# A nanobody against a Pseudomonas DUF1652 protein

The surface this nanobody covers on the DUF1652 domain-containing protein from Pseudomonas consists of a strand and a neighbouring helical stretch, mixing hydrophobic and acidic side chains. All complexes here are modelled, and the outcomes are predictions rather than measurements.

Target: MRRSFPAACVLLQEHFAPLGVDASMDSPHSMLVRILQPGTGATLLSIAGIACSTSLHRDDIARIIDEIESDMRLLQPQLLSRHC

Starting nanobody: QVQLAESGGGLVQAGGSLRLSCAASGRISSFPSMGWFRQAPGKERDFVAGIDIGTGSTYYADSVKGRFTITRDNYKNTLYLQMDSLKPEDTAVYYCKGSIRRRGTSRTVEVWGQGTLVTVSS

A model of the two together, with the target as the first chain:
């Protein structure tokens, strides 16, 4: 099943809760994601140039999550909380 | 965890000078790309100056060329912004940013400091 970009953003928000996720497309083929501190909304990590489109398959959403978590592991490993 | 901490902001009269510092600490304290941005009240955060540590290349917004100088002390992992000939239009909160381009990808991961206020009075 393919999802619109806004619907995919809801799935990202659900996955990373309680962290905030602010996602927007900055080109037809890429997105900017900001990971936000709960409560304050302070940006904890910003990731530009994540490949995406306006219509995303499950595999695309899973890849985006893996890329965000890889970048968290590099710079802010304390943000890798249990998500399940 | 990674932290960027800005300091050196304050109140200065037009024509004066300030030097901002940004200390990087934590798991990664040496970024290949760093820069300064600023945000005036009610405005978007704007680029000021950047440096690519690997090449030593520096970049400046047109509004600050010839007045501001970005430098990096690689030994101390500290980024500096020397601000000369300050104008009231330079009044803003100044933010430090560190960036890493993830090798083999199009992604750039960014970390920001909390900001330091610079006020330039006329």
């Amino acid at each position: 099943m393919r999802r619109s970009f806004p619907a995919a953003c809801v799935l990202l928000q659900e996955h990373f809760a309680p962290l905030g996720v602010d996602a927007s497309m900055d080109s037809p083929h890429s997105m900017l994601v900001r990971i936000l501190q709960p409560g304050t909304g302070a940006t904890l990590l910003s990731i530009a140039g994540i490949a995406c489109s306006t219509s995303l398959h499950r595999d695309d959403i899973a890849r985006i999550i893996d890329e965000i978590e890889s970048d968290m592991r590099l710079l802010q490993p304390q943000l890798l909380s249990r998500h399940c | 965890q990674v932290q960027l901490a800005e300091s050196g902001g304050g109140l200065v009269q037009a024509g004066g000078s300030l030097r901002l510092s940004c200390a990087a600490s934590g798991r990664i304290s040496s970024f290949p790309s760093m820069g300064w941005f600023r945000q005036a009240p009610g405005k978007e955060r704007d680029f000021v100056a950047g440096i690519d540590i690997g090449t030593g290349s520096t970049y400046y917004a047109d509004s600050v060329k010839g007045r501001f100088t970005i430098t990096r002390d690689n030994y101390k992992n500290t980024l500096y912004l020397q601000m000369d000939s300050l104008k009231p239009e330079d009044t803003a909160v100044y933010y430090c940013k560190g960036s890493i381009r993830r090798r083999g990808t199009s992604r750039t991961v960014e970390v920001w400091g909390q900001g330091t206020l610079v006020t330039v009075s006329s």

Numbering is sequential along each chain. The binder's CDR3 runs along target residues S46 to G49 and reaches helix residues E67, D71, L74 and L75. CDR1 and the N-terminus sit near the helix's end. Every swap is in the binder, and each variant is compared with the template, the best design so far.

## F31->T/I100->R/S106->I/T108->D

Problem: What do one CDR1 and three CDR3 swaps do?

Solution: Computed binding drops sharply, leaving no reliable pose. Binder S106 and T108 hydrogen-bond to target G49 and A48 in the template. New charges may disturb this loop, but no swap is isolated.

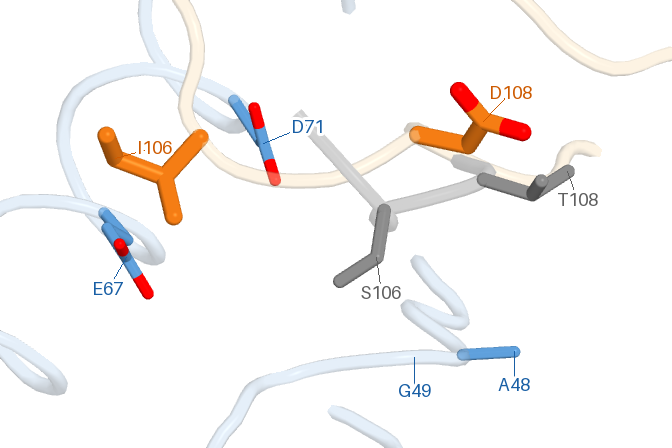
T108->D/S106->I on the template's pose near target A48 and G49, with old side chains gray, new ones orange and target residues blue. Only one of the repeated predictions is pictured each time, with dashes for its possible hydrogen bonds; only those that persist from model to model count as bonds in the text.

## I100->H/E110->D

Problem: How does CDR3 take a histidine and a shorter acid?

Solution: The modelled interface deteriorates severely, with no dependable placement. Binder I100 only grazes target L75, while E110 bonds to target S46. These contacts leave the cause unclear.

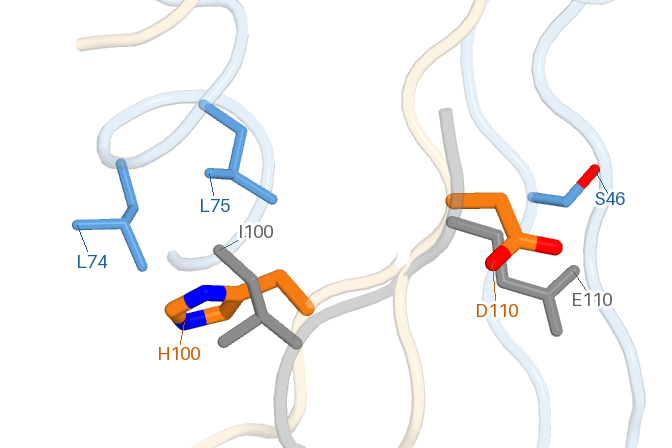
I100->H/E110->D near target S46, L74 and L75.

## T108->I/E110->D

Problem: What if the shorter acid accompanies isoleucine at 108?

Solution: Computed binding holds about level. Both positions keep their backbone hydrogen bonds to target A48 and S46, although D110 loses the other S46 contacts. Strand pairing uses main-chain atoms, which may explain the tolerance.

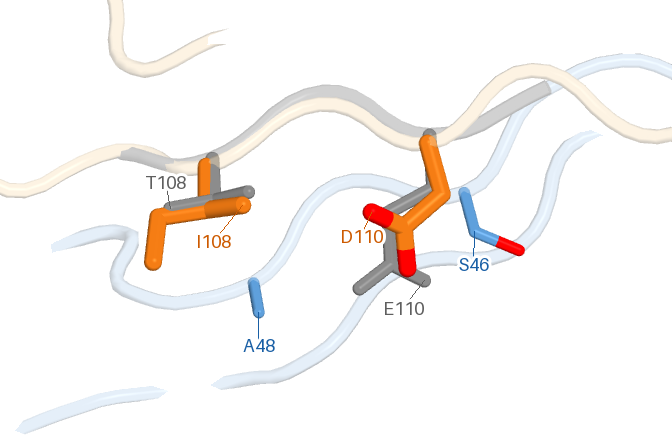
T108->I/E110->D beside target S46 and A48.

## S106->W/R107->H

Problem: How do two aromatic rings fare in CDR3?

Solution: Computed binding plunges, and the pose becomes uncertain. Binder R107 lies against target I47 and I50 and forms salt bridges with E67 and D71. Shorter, mostly neutral histidine probably cannot do both jobs, though tryptophan may also interfere.

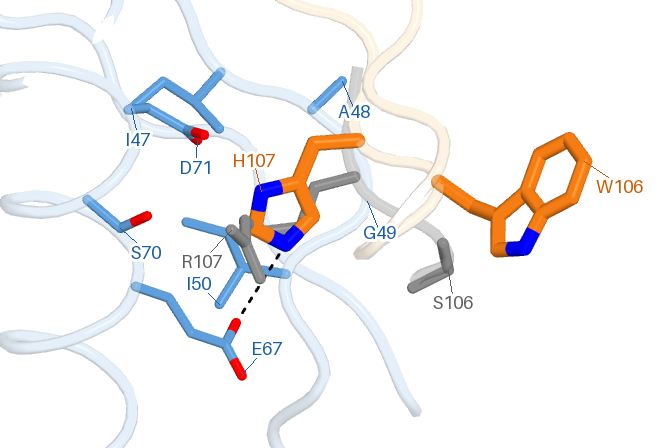
S106->W/R107->H near target I47, G49, E67 and D71.

## R102->G

Problem: What follows removing this CDR3 side chain?

Solution: The modelled interface deteriorates drastically, without a credible pose. Arginine supplies a salt bridge to target D71, a hydrogen bond to S70 and packing against L74. Glycine offers none of these and may also loosen the loop.

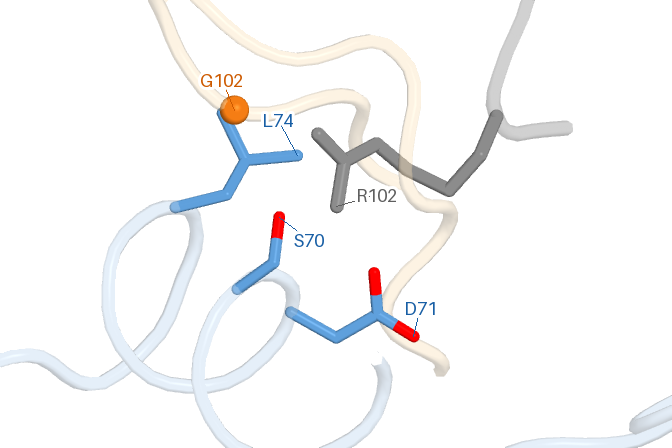
R102->G on the template's pose, near target S70, D71 and L74.

## P32->M/I100->V/R103->P/S106->N

Problem: What happens when CDR1 loses a proline and CDR3 gains one?

Solution: Computed binding falls steeply, and no trustworthy pose emerges. Binder P32 and R103 have no lasting target contacts. Since proline restricts the backbone, altered loop shape is a plausible but unproven cause.

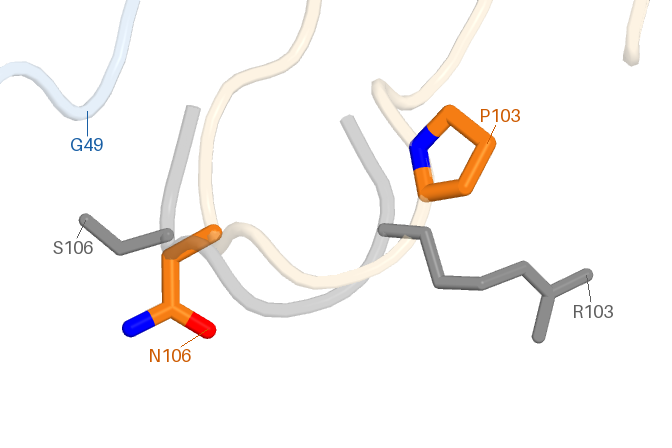
R103->P/S106->N near target G49.

## V109->S

Problem: How does a small polar residue fare at CDR3 position 109?

Solution: The modelled interface deteriorates greatly, losing any definite pose. Valine nestles between strand and helix, against target L45, I47, D71 and L75. Serine probably underfills this largely greasy site.

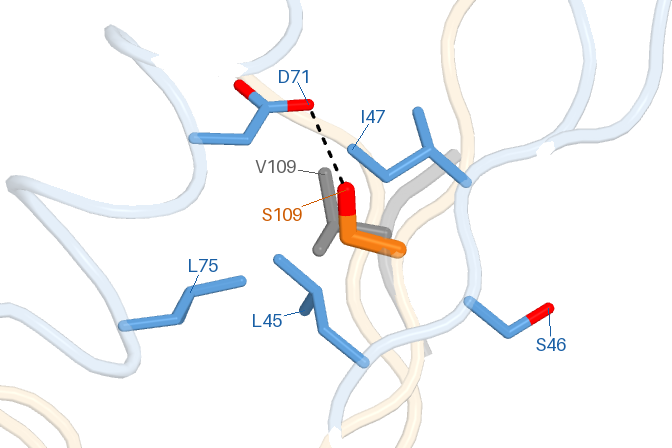
V109->S among target L45, I47, D71 and L75.

## I28->M/I100->T/S106->P/R107->K

Problem: What do these CDR1 and CDR3 swaps do together?

Solution: Computed binding goes far down, with the placement unresolved. Lysine keeps R107's charge but lacks its broad guanidinium group for bridging target E67 and D71. Proline could also distort CDR3, so blame remains unassigned.

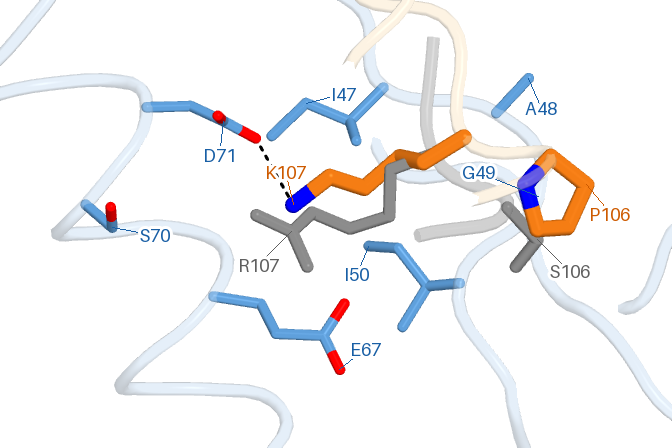
S106->P/R107->K near target G49, E67 and D71.

## S106->T

Problem: Does an extra methyl group matter here in CDR3?

Solution: The modelled interface is essentially unchanged. Threonine retains both a hydroxyl and the hydrogen bond to the backbone of target G49. The starting design remains the template.

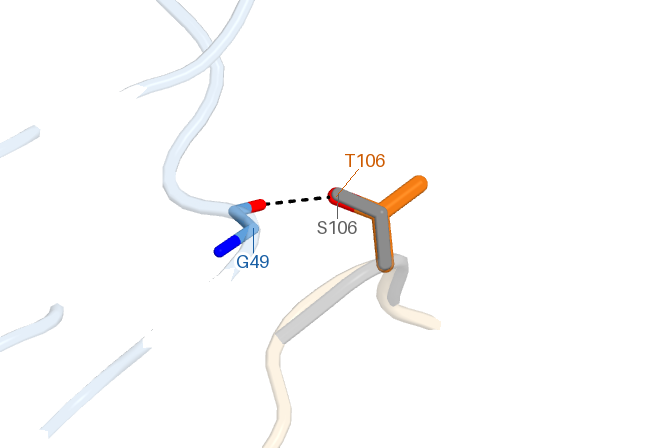
S106->T beside target G49.

## I28->V/R102->L

Problem: How do valine in CDR1 and leucine in CDR3 compare?

Solution: Computed binding goes down. Binder V28 keeps target L75 but loses L74. L102 still touches target D71, without the salt bridge or the S70 and L74 contacts. As with glycine, missing arginine chemistry is a likely cost.

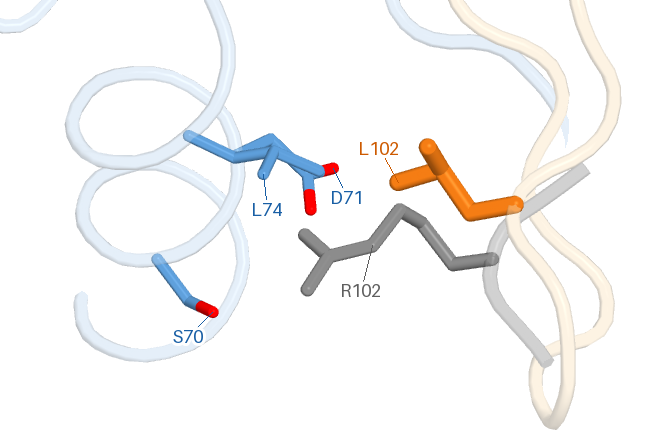
R102->L near target S70, D71 and L74.

## S30->L/S106->N/T108->I/E110->D

Problem: What if swaps at 30 in CDR1 and 106 in CDR3 join T108->I/E110->D?

Solution: The modelled interface improves, and this variant becomes the template. Backbone pairing with target S46 and A48 persists, binder R102 gains a hydrogen bond to S70's backbone, and binder V111 meets L75. Because T108->I/E110->D alone was neutral, the added swaps seem to matter. Their own contacts don't explain how: L30 makes no stable contact, and N106 merely brushes target A48 and G49.

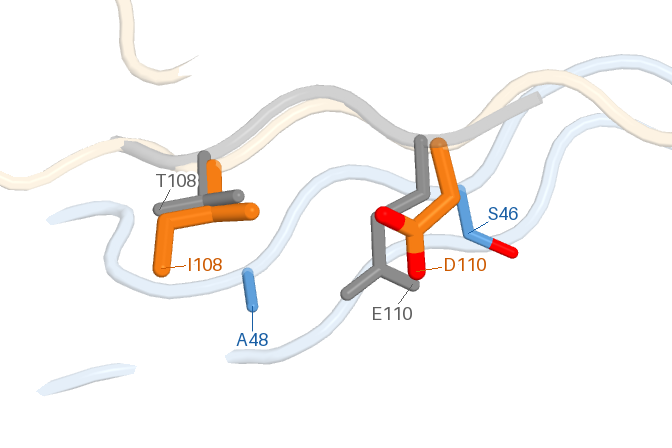
T108->I/E110->D along target S46 and A48.

## R107->Y/V109->N

Problem: How does CDR3 respond to tyrosine and asparagine?

Solution: Computed binding collapses, with no convincing pose. Tyrosine cannot form salt bridges with target E67 and D71, and asparagine brings a polar amide to valine's hydrophobic site. Either could be responsible.

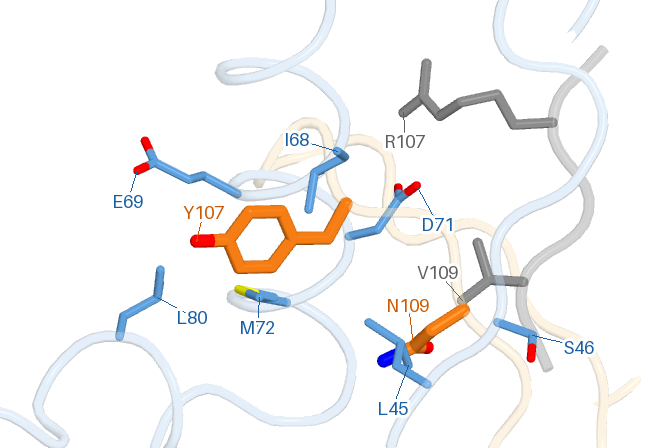
R107->Y/V109->N on the template's pose, near target L45, S46, D71 and M72.

## I28->T/P32->N

Problem: What do two polar residues do in CDR1?

Solution: Computed binding goes up, and both swaps enter the template. Position 28 gives up target L74 and L75, and neither new residue touches the target consistently. Instead, binder L30 now rests on L74 and I100 on L75, suggesting that the loops resettle. R102's extra backbone bond disappears.

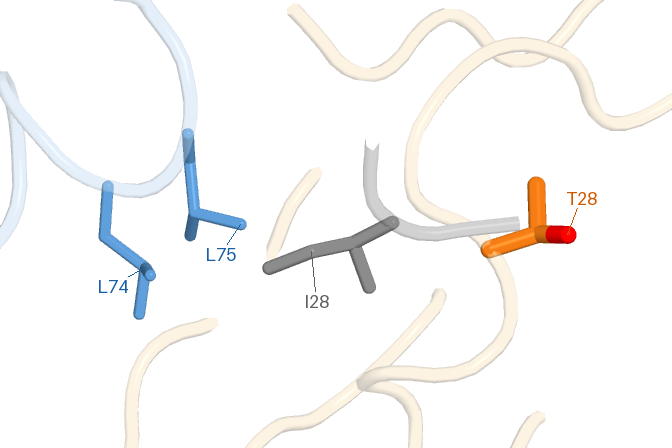
I28->T near target L74 and L75.

## R27->E/R107->S

Problem: What if CDR1 and CDR3 each lose an arginine?

Solution: The modelled interface deteriorates badly and has no settled pose. Binder R27 only skims target L74, so losing R107's salt bridges and packing is the likelier cause. Added negative charge near an acidic helix may contribute.

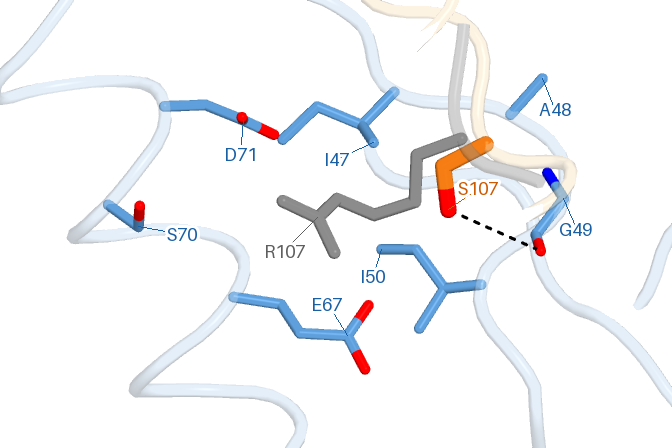
R107->S near target I47, I50, E67 and D71.

## I100->H

Problem: How does this CDR3 histidine fare alone on the current template?

Solution: The modelled interface improves, so H100 is kept. Position 100 shifts from target L75 to L74, whose side chain can pack against a flat ring. Binder L30 now covers both leucines, while V2 loses its L75 packing. Histidine accompanied a large predicted loss earlier, so its effect appears to depend on the surrounding residues.

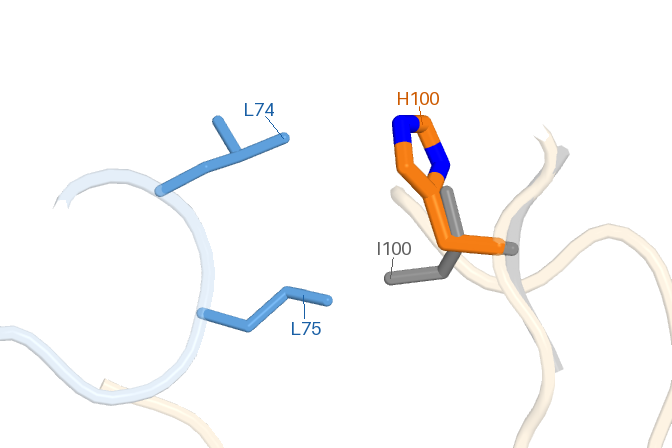
I100->H beside target L74 and L75.

## L30->F/V109->R

Problem: What do larger side chains do in CDR1 and CDR3?

Solution: Computed binding goes down steeply. Binder F30 still covers target L74 and L75. R109 gains a salt bridge with D71 but abandons L45 and I47, and binder Q1 and H100 lose their contacts with Q78 and L74. The new charge pair apparently cannot replace hydrophobic packing, although F30 may share the blame.

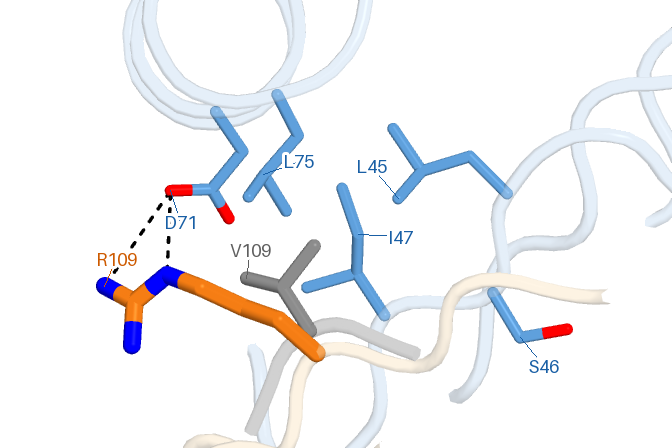
V109->R near target L45, I47, D71 and L75.

## What this target wants

The best design carries I28->T/S30->L/P32->N/I100->H/S106->N/T108->I/E110->D. Its computed binding is far above the start's, and its interface is confidently modelled.

Final nanobody: QVQLAESGGGLVQAGGSLRLSCAASGRTSLFNSMGWFRQAPGKERDFVAGIDIGTGSTYYADSVKGRFTITRDNYKNTLYLQMDSLKPEDTAVYYCKGSHRRRGTNRIVDVWGQGTLVTVSS

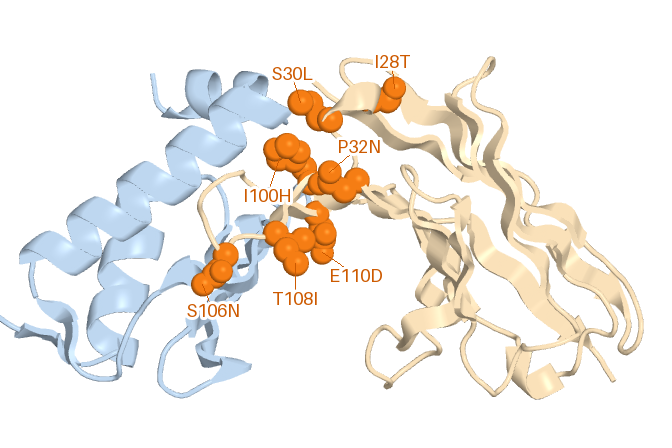
The final complex, with target pale blue, binder pale orange and side chains changed from the start as orange spheres.

The predictions favor arginine at binder 102, facing target S70 and D71, and at 107, bridging E67 and D71, though 107 was never changed alone. They favor compact, hydrophobic valine at 109, between target L45, I47 and L75. Positions 108 and 110 pair through their backbones with target A48 and S46, allowing some side-chain variation. Target L74 and L75 suit close packing, here from binder L30, H100 and V111.

The predictions argue against replacing either arginine or putting polar or charged residues at 109. Prolines introduced into CDR3 also deserve caution, although they appear only alongside other swaps.